We began with a nanobody modelled against a bacterial HTH luxR-type domain-containing protein. Every structure and outcome you will meet here was computed, and none was measured at the bench.

The target sequence: MSIQTSQNFELGFAQTYPNFTKNLVDTCDELSFQEIKICMCIKLSYSNVQIEKQLNISASTLSNMRSSIRKKMGLSRSQNLTTTILKI

The starting nanobody: QVQLQESGGGLVQAGGSLRLSCAASGRTSSIFSMGWFRQAPGTEREFVAAIIWSDGSTYYADSVKGRFTISIDKAKNTVYLQMNSLKPEDTAVYYCAAIIPYRGVLIVNYWGQGTQVTVSS

Predicted starting complex, target first:
């Protein structure tokens, strides 16, 4: 998967998954701009390394943001973030 | 806040042409992009074409490139899809869509009701 500019990434994403982002924000309106973009990357099945490159963030930053997303979405310890995102 | 109304669908023979229109009303100043998606029975809605409101840049699905042309009339807040060299596989309900910024992220936030295009062989 290639690294893209932010706007090109968002447009290409909307073309592929036109309902995903609205469904996501309707479910969880507390997500930040960067957290929404992480969820987009997860929907595209990006690995953690690919997400880090796409958003230009460290592994520790990604780990913290994934934890924040889980908390904001109300996920229990048994719920997998990737599986949850893929169902949106 | 934004209403989209498609028109121009119908029945046409393979090789023929149709022109779809999508008129936007309401709070149209927020629109970043408008475009077209289509859905045949038993399939997911797929991208067809889009145009960026500010600079007129266009995007097309590979399956329609060279045959379809998207354009805008900014004075009428209307987007057109000129469909030439139509094939039976172009048969679908065509939906107009509007992409707007929401909290710094571009999302497809509005859909029209759809217009049926049927291409007979």
């Amino acid at each position: 998967m290639s690294i893209q500019t932010s706007q090109n990434f968002e447009l290409g994403f909307a073309q592929t998954y036109p309902n995903f982002t609205k469904n996501l924000v309707d479910t969880c309106d507390e997500l930040s701009f960067q957290e929404i973009k992480i969820c987009m990357c997860i929907k595209l099945s990006y690995s953690n390394v690919q997400i880090e490159k796409q958003l230009n963030i460290s592994a520790s930053t990604l780990s913290n943001m994934r934890s924040s997303i889980r908390k904001k979405m109300g996920l229990s310890r048994s719920q997998n973030l990737t599986t949850t995102i893929l169902k949106i | 806040q934004v209403q989209l109304q498609e028109s121009g669908g119908g029945l046409v023979q393979a090789g023929g042409s149709l022109r779809l229109s999508c008129a936007a009303s309401g709070r149209t100043s927020s629109i970043f992009s408008m475009g077209w998606f289509r859905q045949a029975p038993g399939t997911e809605r797929e991208f067809v074409a889009a145009i960026i409101w500010s600079d007129g840049s266009t995007y097309y699905a590979d399956s329609v490139k060279g045959r379809f042309t998207i354009s805008i009339d900014k004075a009428k807040n209307t987007v057109y899809l000129q469909m030439n060299s139509l094939k039976p596989e172009d048969t679908a309900v065509y939906y107009c869509a509007a992409i707007i910024p929401y909290r710094g992220v571009l999302i497809v936030n509005y859909w029209g009701q759809g217009t049926q295009v049927t291409v007979s062989s």

Numbering runs sequentially along each chain, with no antibody scheme. The nanobody sat on a mostly helical surface, and its CDR3 loop made most of the contacts. Along that loop, Y102 lay against target V25, R103 hydrogen-bonded to the backbone of target D29 and L31, and V105 met target F33 and I36. Binder L106 rested on target E10 and L11, with a backbone hydrogen bond to E10, while binder I107, V108 and N109 together covered target P18, T21 and K22.

From the other loops, F32 touched target Q7 and L11, and I52 shared that leucine. The framework took part too, with F37, F47 and W111 gathered around target Q15, P18 and N19. This design was our first baseline.

## Variant 1

The mutations F32A, I99Y and I107V together were predicted to bind far worse, and we kept the starting design. No reliable pose emerged. Shrinking binder F32 and I107 may have removed useful packing, or tyrosine may have crowded target L11 and A14, which I99 had only grazed.

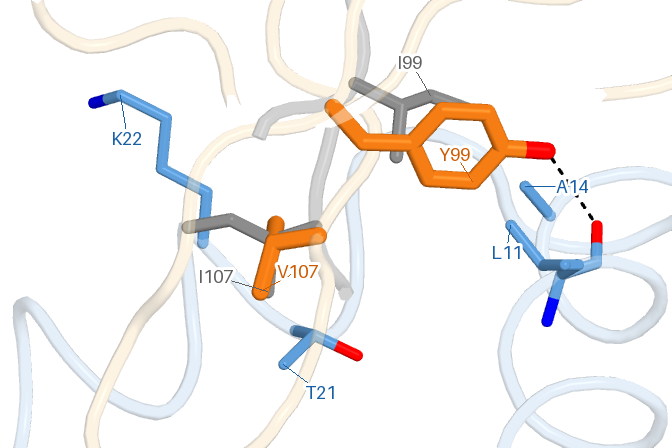
Binder I107V and I99Y beside target L11, A14, T21 and K22, with old side chains gray, new ones orange and target residues blue. Dashes in these pictures mark polar contacts in a single prediction; a bond that most other predictions lack is treated as absent in the text.

## Variant 2

I100T, I107A and V108I were far superior by the score and became the baseline. The larger I108 reached target A14 as well as P18, while the smaller A107 kept target T21 and gave up K22. Binder position 100 had no lasting contact either way. Perhaps the loop settled more comfortably, since binder I99, Y102 and R103 gained packing, although V105 and N109 lost some. We could not credit any one mutation.

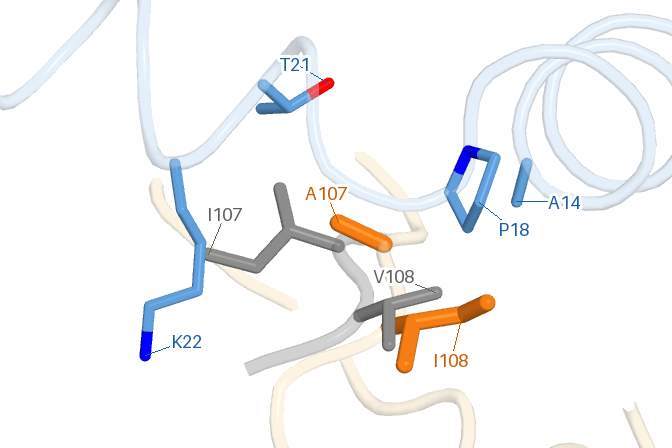
Binder V108I and I107A with target A14, P18, T21 and K22.

## Variant 3

Next came S33L, R103V and A107Y, predicted to be strongly deleterious. The complex had no dependable pose. Valine cannot supply the side-chain hydrogen bonds that binder R103 gave the backbone of target D29 and L31, but the added bulk near target L11 and T21 could also have hurt.

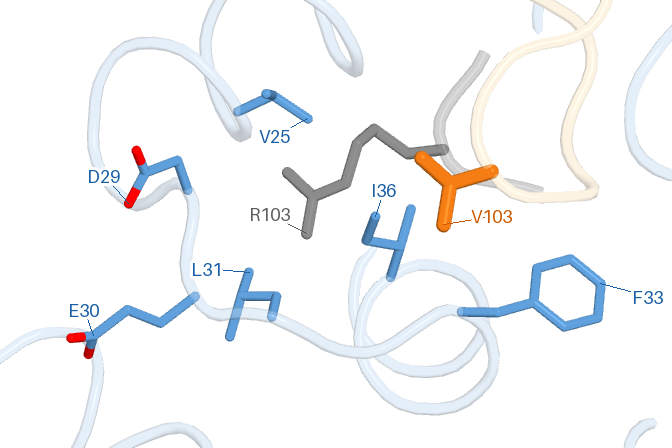
Binder R103V among target V25, D29, E30, L31, F33 and I36.

## Variant 4

With I52F, R103S and I108L, the design was far inferior by the score and could not be placed with confidence. Serine was probably too short to reach the target backbone as arginine had. The other mutations altered side chains facing target L11, A14 and P18, so the cause remained open.

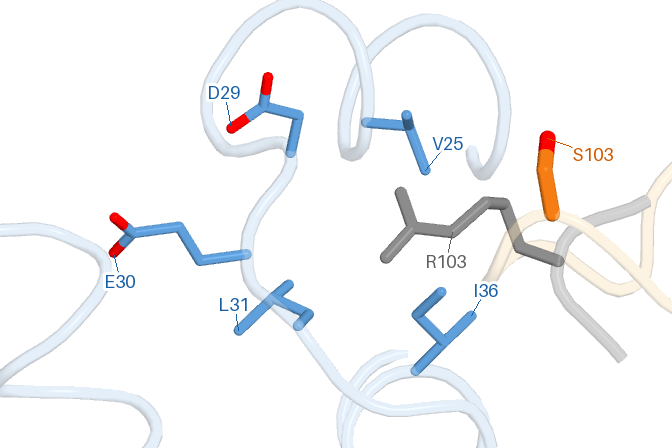
Binder R103S near target V25, D29, E30, L31 and I36.

## Variant 5

S33T alone was predicted to bind worse. Serine and threonine both merely brushed target L11, yet binder I52 lost its contact with that leucine, and binder V105 lost target K37. The extra methyl group may have acted indirectly, by shifting the loops.

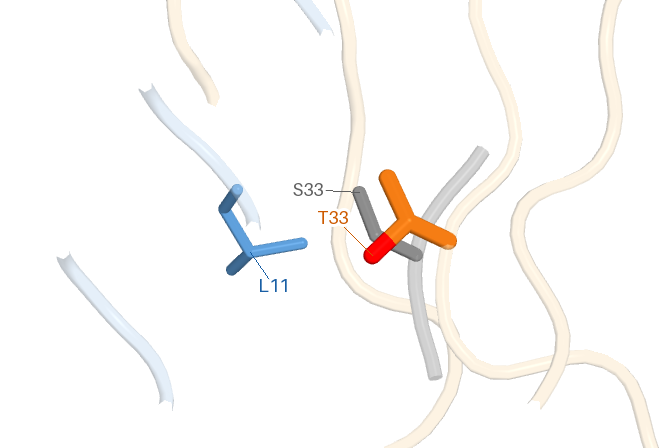
Binder S33T next to target L11.

## Variant 6

P101R, A107I and I108V were predicted to be neutral, so the baseline stayed. The arginine formed a salt bridge with target E10, where proline had made no steady contact. Binder I107 regained target K22, while V108 let go of target A14. Notice that an attractive new charge pair did not guarantee a net gain.

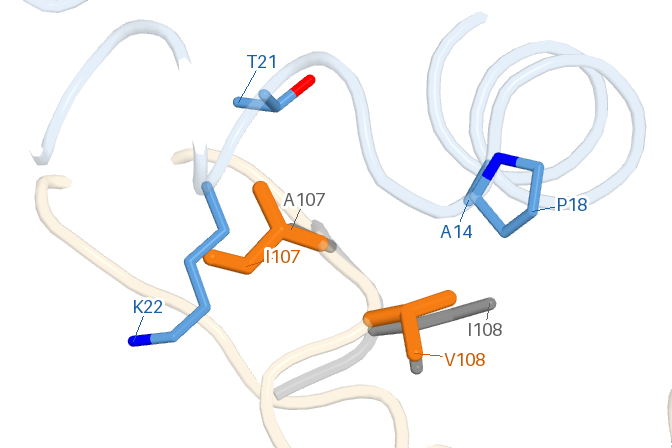
Binder I108V and A107I against target A14, P18, T21 and K22.

## Variant 7

The combination Y102G, R103K and V105F was predicted to bind far worse. It yielded no trustworthy pose. Glycine removed the ring that had covered target K22 and V25, and phenylalanine added bulk where valine had fitted against target E10, I36 and K37. Lysine kept the charge but lacked arginine's broad hydrogen-bonding head. Any of these might have mattered.

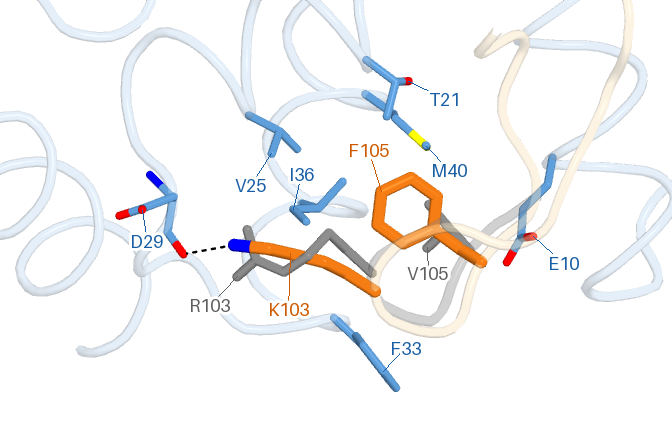
Binder V105F and R103K with target E10, T21, V25, D29, F33, I36 and M40.

## Variant 8

F32Y, A107I and I108V came out about level by the score and were not carried forward. Binder Y32 kept target Q7 but lost L11, I107 stayed on target T21, and V108 retained only target P18. Binder Y59 picked up target L11 as I99 and L106 left it, which suggested contacts traded at little cost.

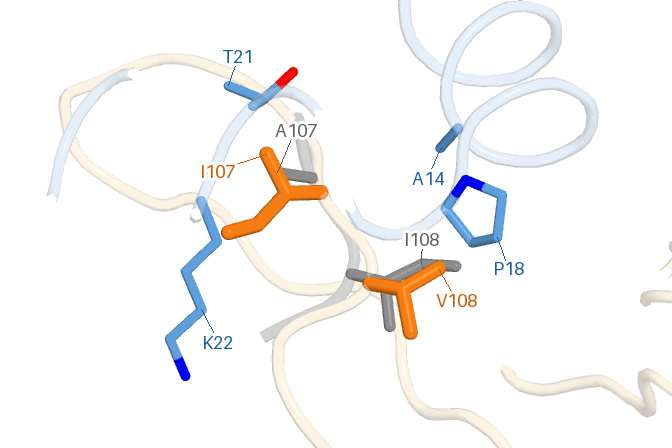
Binder I108V and A107I alongside target A14, P18, T21 and K22.

## Variant 9

I52Q, R103G and I108A were predicted to be highly deleterious, and no convincing pose remained. They put a polar group beside target L11, removed the arginine that bonded to the target backbone, and trimmed the cover over target A14 and P18. Each was a plausible cause.

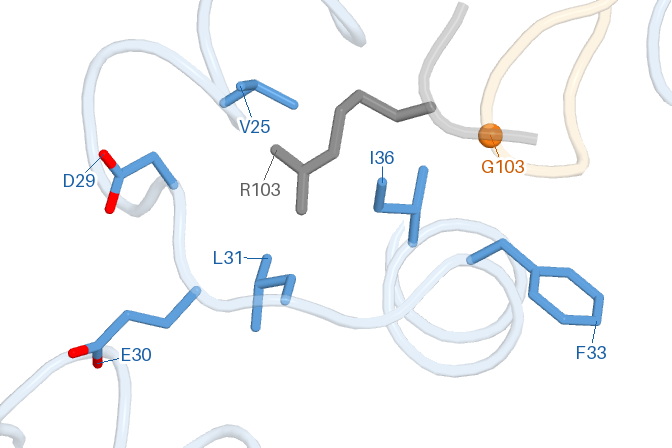
Binder R103G, laid onto the earlier design's pose, with target V25, D29, E30, L31, F33 and I36.

## Variant 10

The single mutation I108G was far inferior by the score. Removing the side chain that lay over target A14 and P18 was enough to leave the pose uncertain. Glycine probably cost hydrophobic packing and may also have loosened the loop.

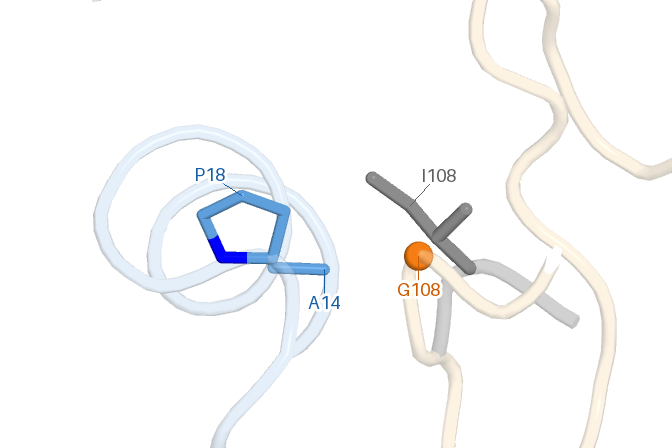
Binder I108G facing target A14 and P18.

## Variant 11

I99L was predicted to be beneficial and replaced variant 2 as the baseline. Both isomers touched target L11, but the packing around that residue changed: binder Y59 joined in, while F32 and L106 withdrew. A better local fit was possible, though the contacts alone did not explain the gain.

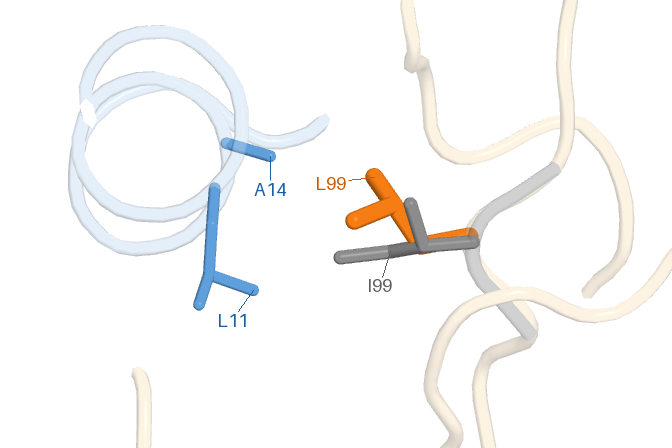
Binder I99L beside target L11 and A14.

## Variant 12

Another isomer swap, I108L, was predicted to bind worse. Leucine still covered target A14 and P18, but binder W111 lost its hydrogen bond to target N19. Moving the side chain's branch point may have nudged the nearby framework out of position.

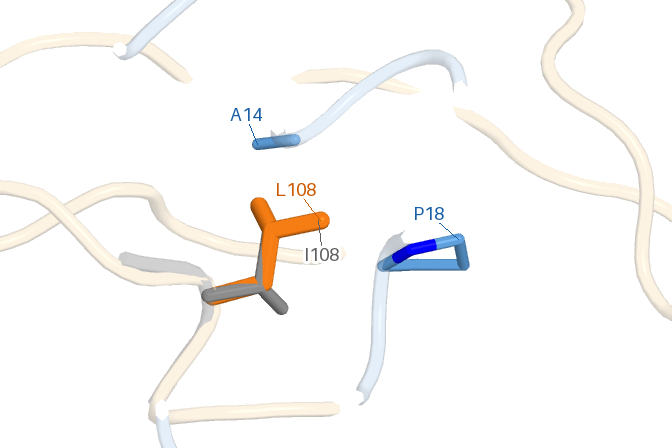
Binder I108L with target A14 and P18.

## Variant 13

F32P, A107V and I108L proved far inferior by the score. Proline scarcely reached target Q7, although the other two positions kept their partners. The bond from binder W111 to target N19 vanished again, and binder F37 and R103 lost packing on target Q15 and V25, respectively. The drop exceeded that of I108L alone, suggesting a further cost from one or both companions.

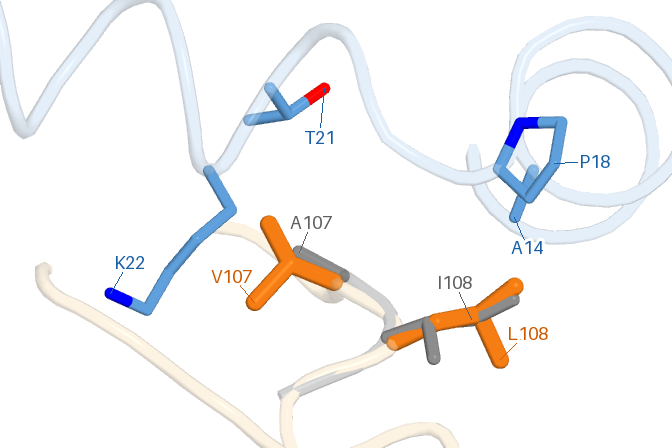
Binder I108L and A107V near target A14, P18, T21 and K22.

## Variant 14

For F32H, I52W and Y102D, the prediction was much worse binding. Tryptophan reached target Q7 as well as L11, but histidine hardly met Q7. Aspartate only skimmed target V25, where tyrosine had lain across both K22 and V25. Lost aromatic packing may have outweighed whatever the tryptophan added.

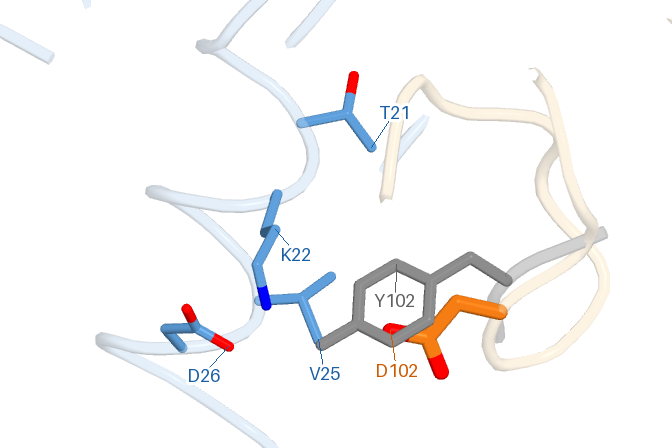
Binder Y102D with target T21, K22, V25 and D26.

## Variant 15

F32I, R103S and L106E were predicted to be severely deleterious, with no credible pose. The arginine that bonded to target D29 was gone, and glutamate replaced a leucine lying against target Q7 and E10. Repulsion between the two glutamates may have added to the damage.

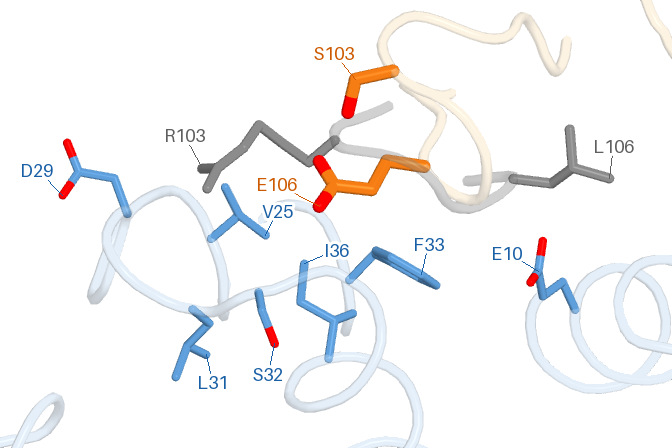
Binder R103S and L106E, laid onto the earlier design's pose, with target E10, V25, D29, L31, S32, F33 and I36.

## Variant 16

F32Y, L99V and I108V were predicted to bind better, and all three entered the baseline. Binder Y32 and V99 kept target Q7 and L11, respectively, while V108 held target P18 and released A14. The new contacts appeared elsewhere: binder Y102 reached target T21, and binder N109 formed hydrogen bonds with target K22. The smaller valines may have let CDR3 settle closer, though no mutation was tested alone.

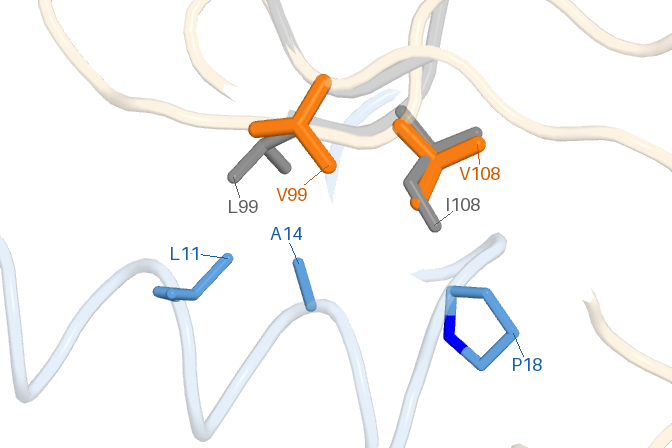
Binder I108V and L99V against target L11, A14 and P18.

## Variant 17

L106H was inferior by the score. Histidine preserved the packing on target Q7 and E10 and the backbone hydrogen bond, and even added a bond to E10. However, binder V99 lost target L11. The polar ring may have suited this partly hydrophobic patch less well than leucine.

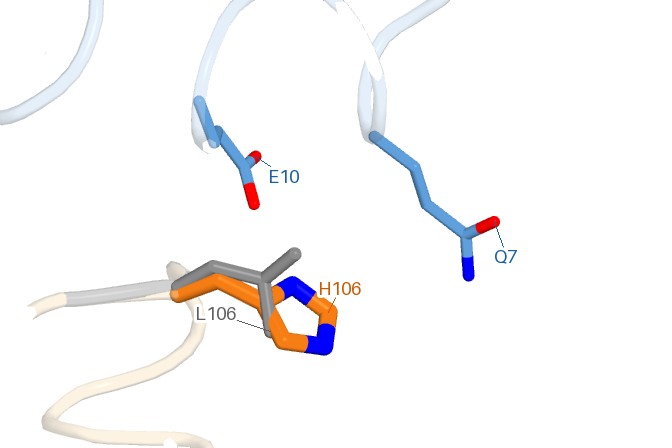
Binder L106H beside target Q7 and E10.

## Variant 18

At the same position, L106T was predicted to bind far worse. Threonine lost the packing on target Q7 and E10, along with the backbone hydrogen bond, and only grazed target L11 and T21. Binder Y32 and Y59 lost their contacts, while Y102 and R103 found target D26. The short, polar side chain apparently let the interface shift.

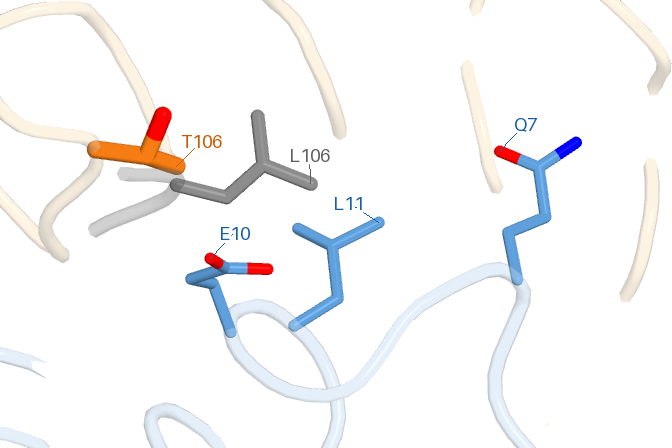
Binder L106T with target Q7, E10 and L11.

## The design and its target

The best design overall was variant 16, far superior to the start by the score and with a confidently predicted interface. It carried F32Y, I99V, I100T and I107A, with position 108 back at its original valine.

Its sequence: QVQLQESGGGLVQAGGSLRLSCAASGRTSSIYSMGWFRQAPGTEREFVAAIIWSDGSTYYADSVKGRFTISIDKAKNTVYLQMNSLKPEDTAVYYCAAVTPYRGVLAVNYWGQGTQVTVSS

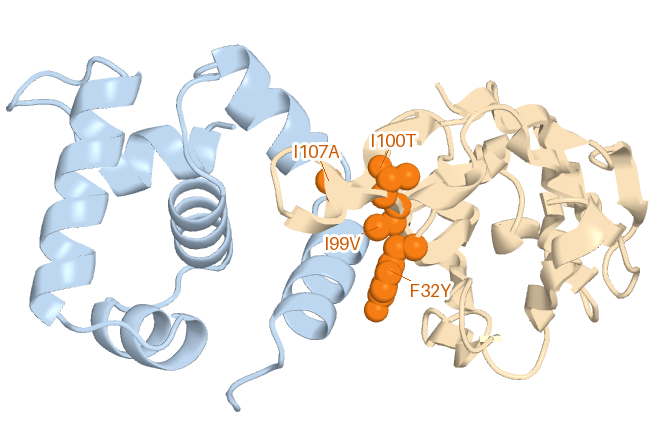
The whole final complex, with the target pale blue, the binder pale orange and side chains that differ from the start as orange spheres.

So what did this target want from a binder? The predictions favored a CDR3 of closely fitted hydrophobic side chains, supported by hydrogen bonds. Single mutations gave the clearest lessons. At binder position 106, against target Q7 and E10, leucine was preferred to histidine and especially threonine. At binder 108, over target P18, leucine and glycine were penalized, whereas valine and isoleucine, both branched near the backbone, each appeared in improved designs.

The favored designs also had an aliphatic residue at binder 99 against target L11, and alanine at 107 against target T21, though isoleucine was tolerated there in combination. They kept binder Y102 over target V25, V105 against target I36, and R103 reaching the backbone of target D29. Every variant lacking that arginine lost its pose, but each carried other mutations too. Around CDR3, binder Y32 met target Q7, binder I52 and Y59 covered target L11, and the framework aromatics F37, F47 and W111 held target Q15, P18 and N19.

The predictions argued against stripping these side chains away or making the hydrophobic ones polar. They favored modest changes of shape that preserved the surrounding contacts, and an extra hydrogen bond or salt bridge was no assurance of a better design.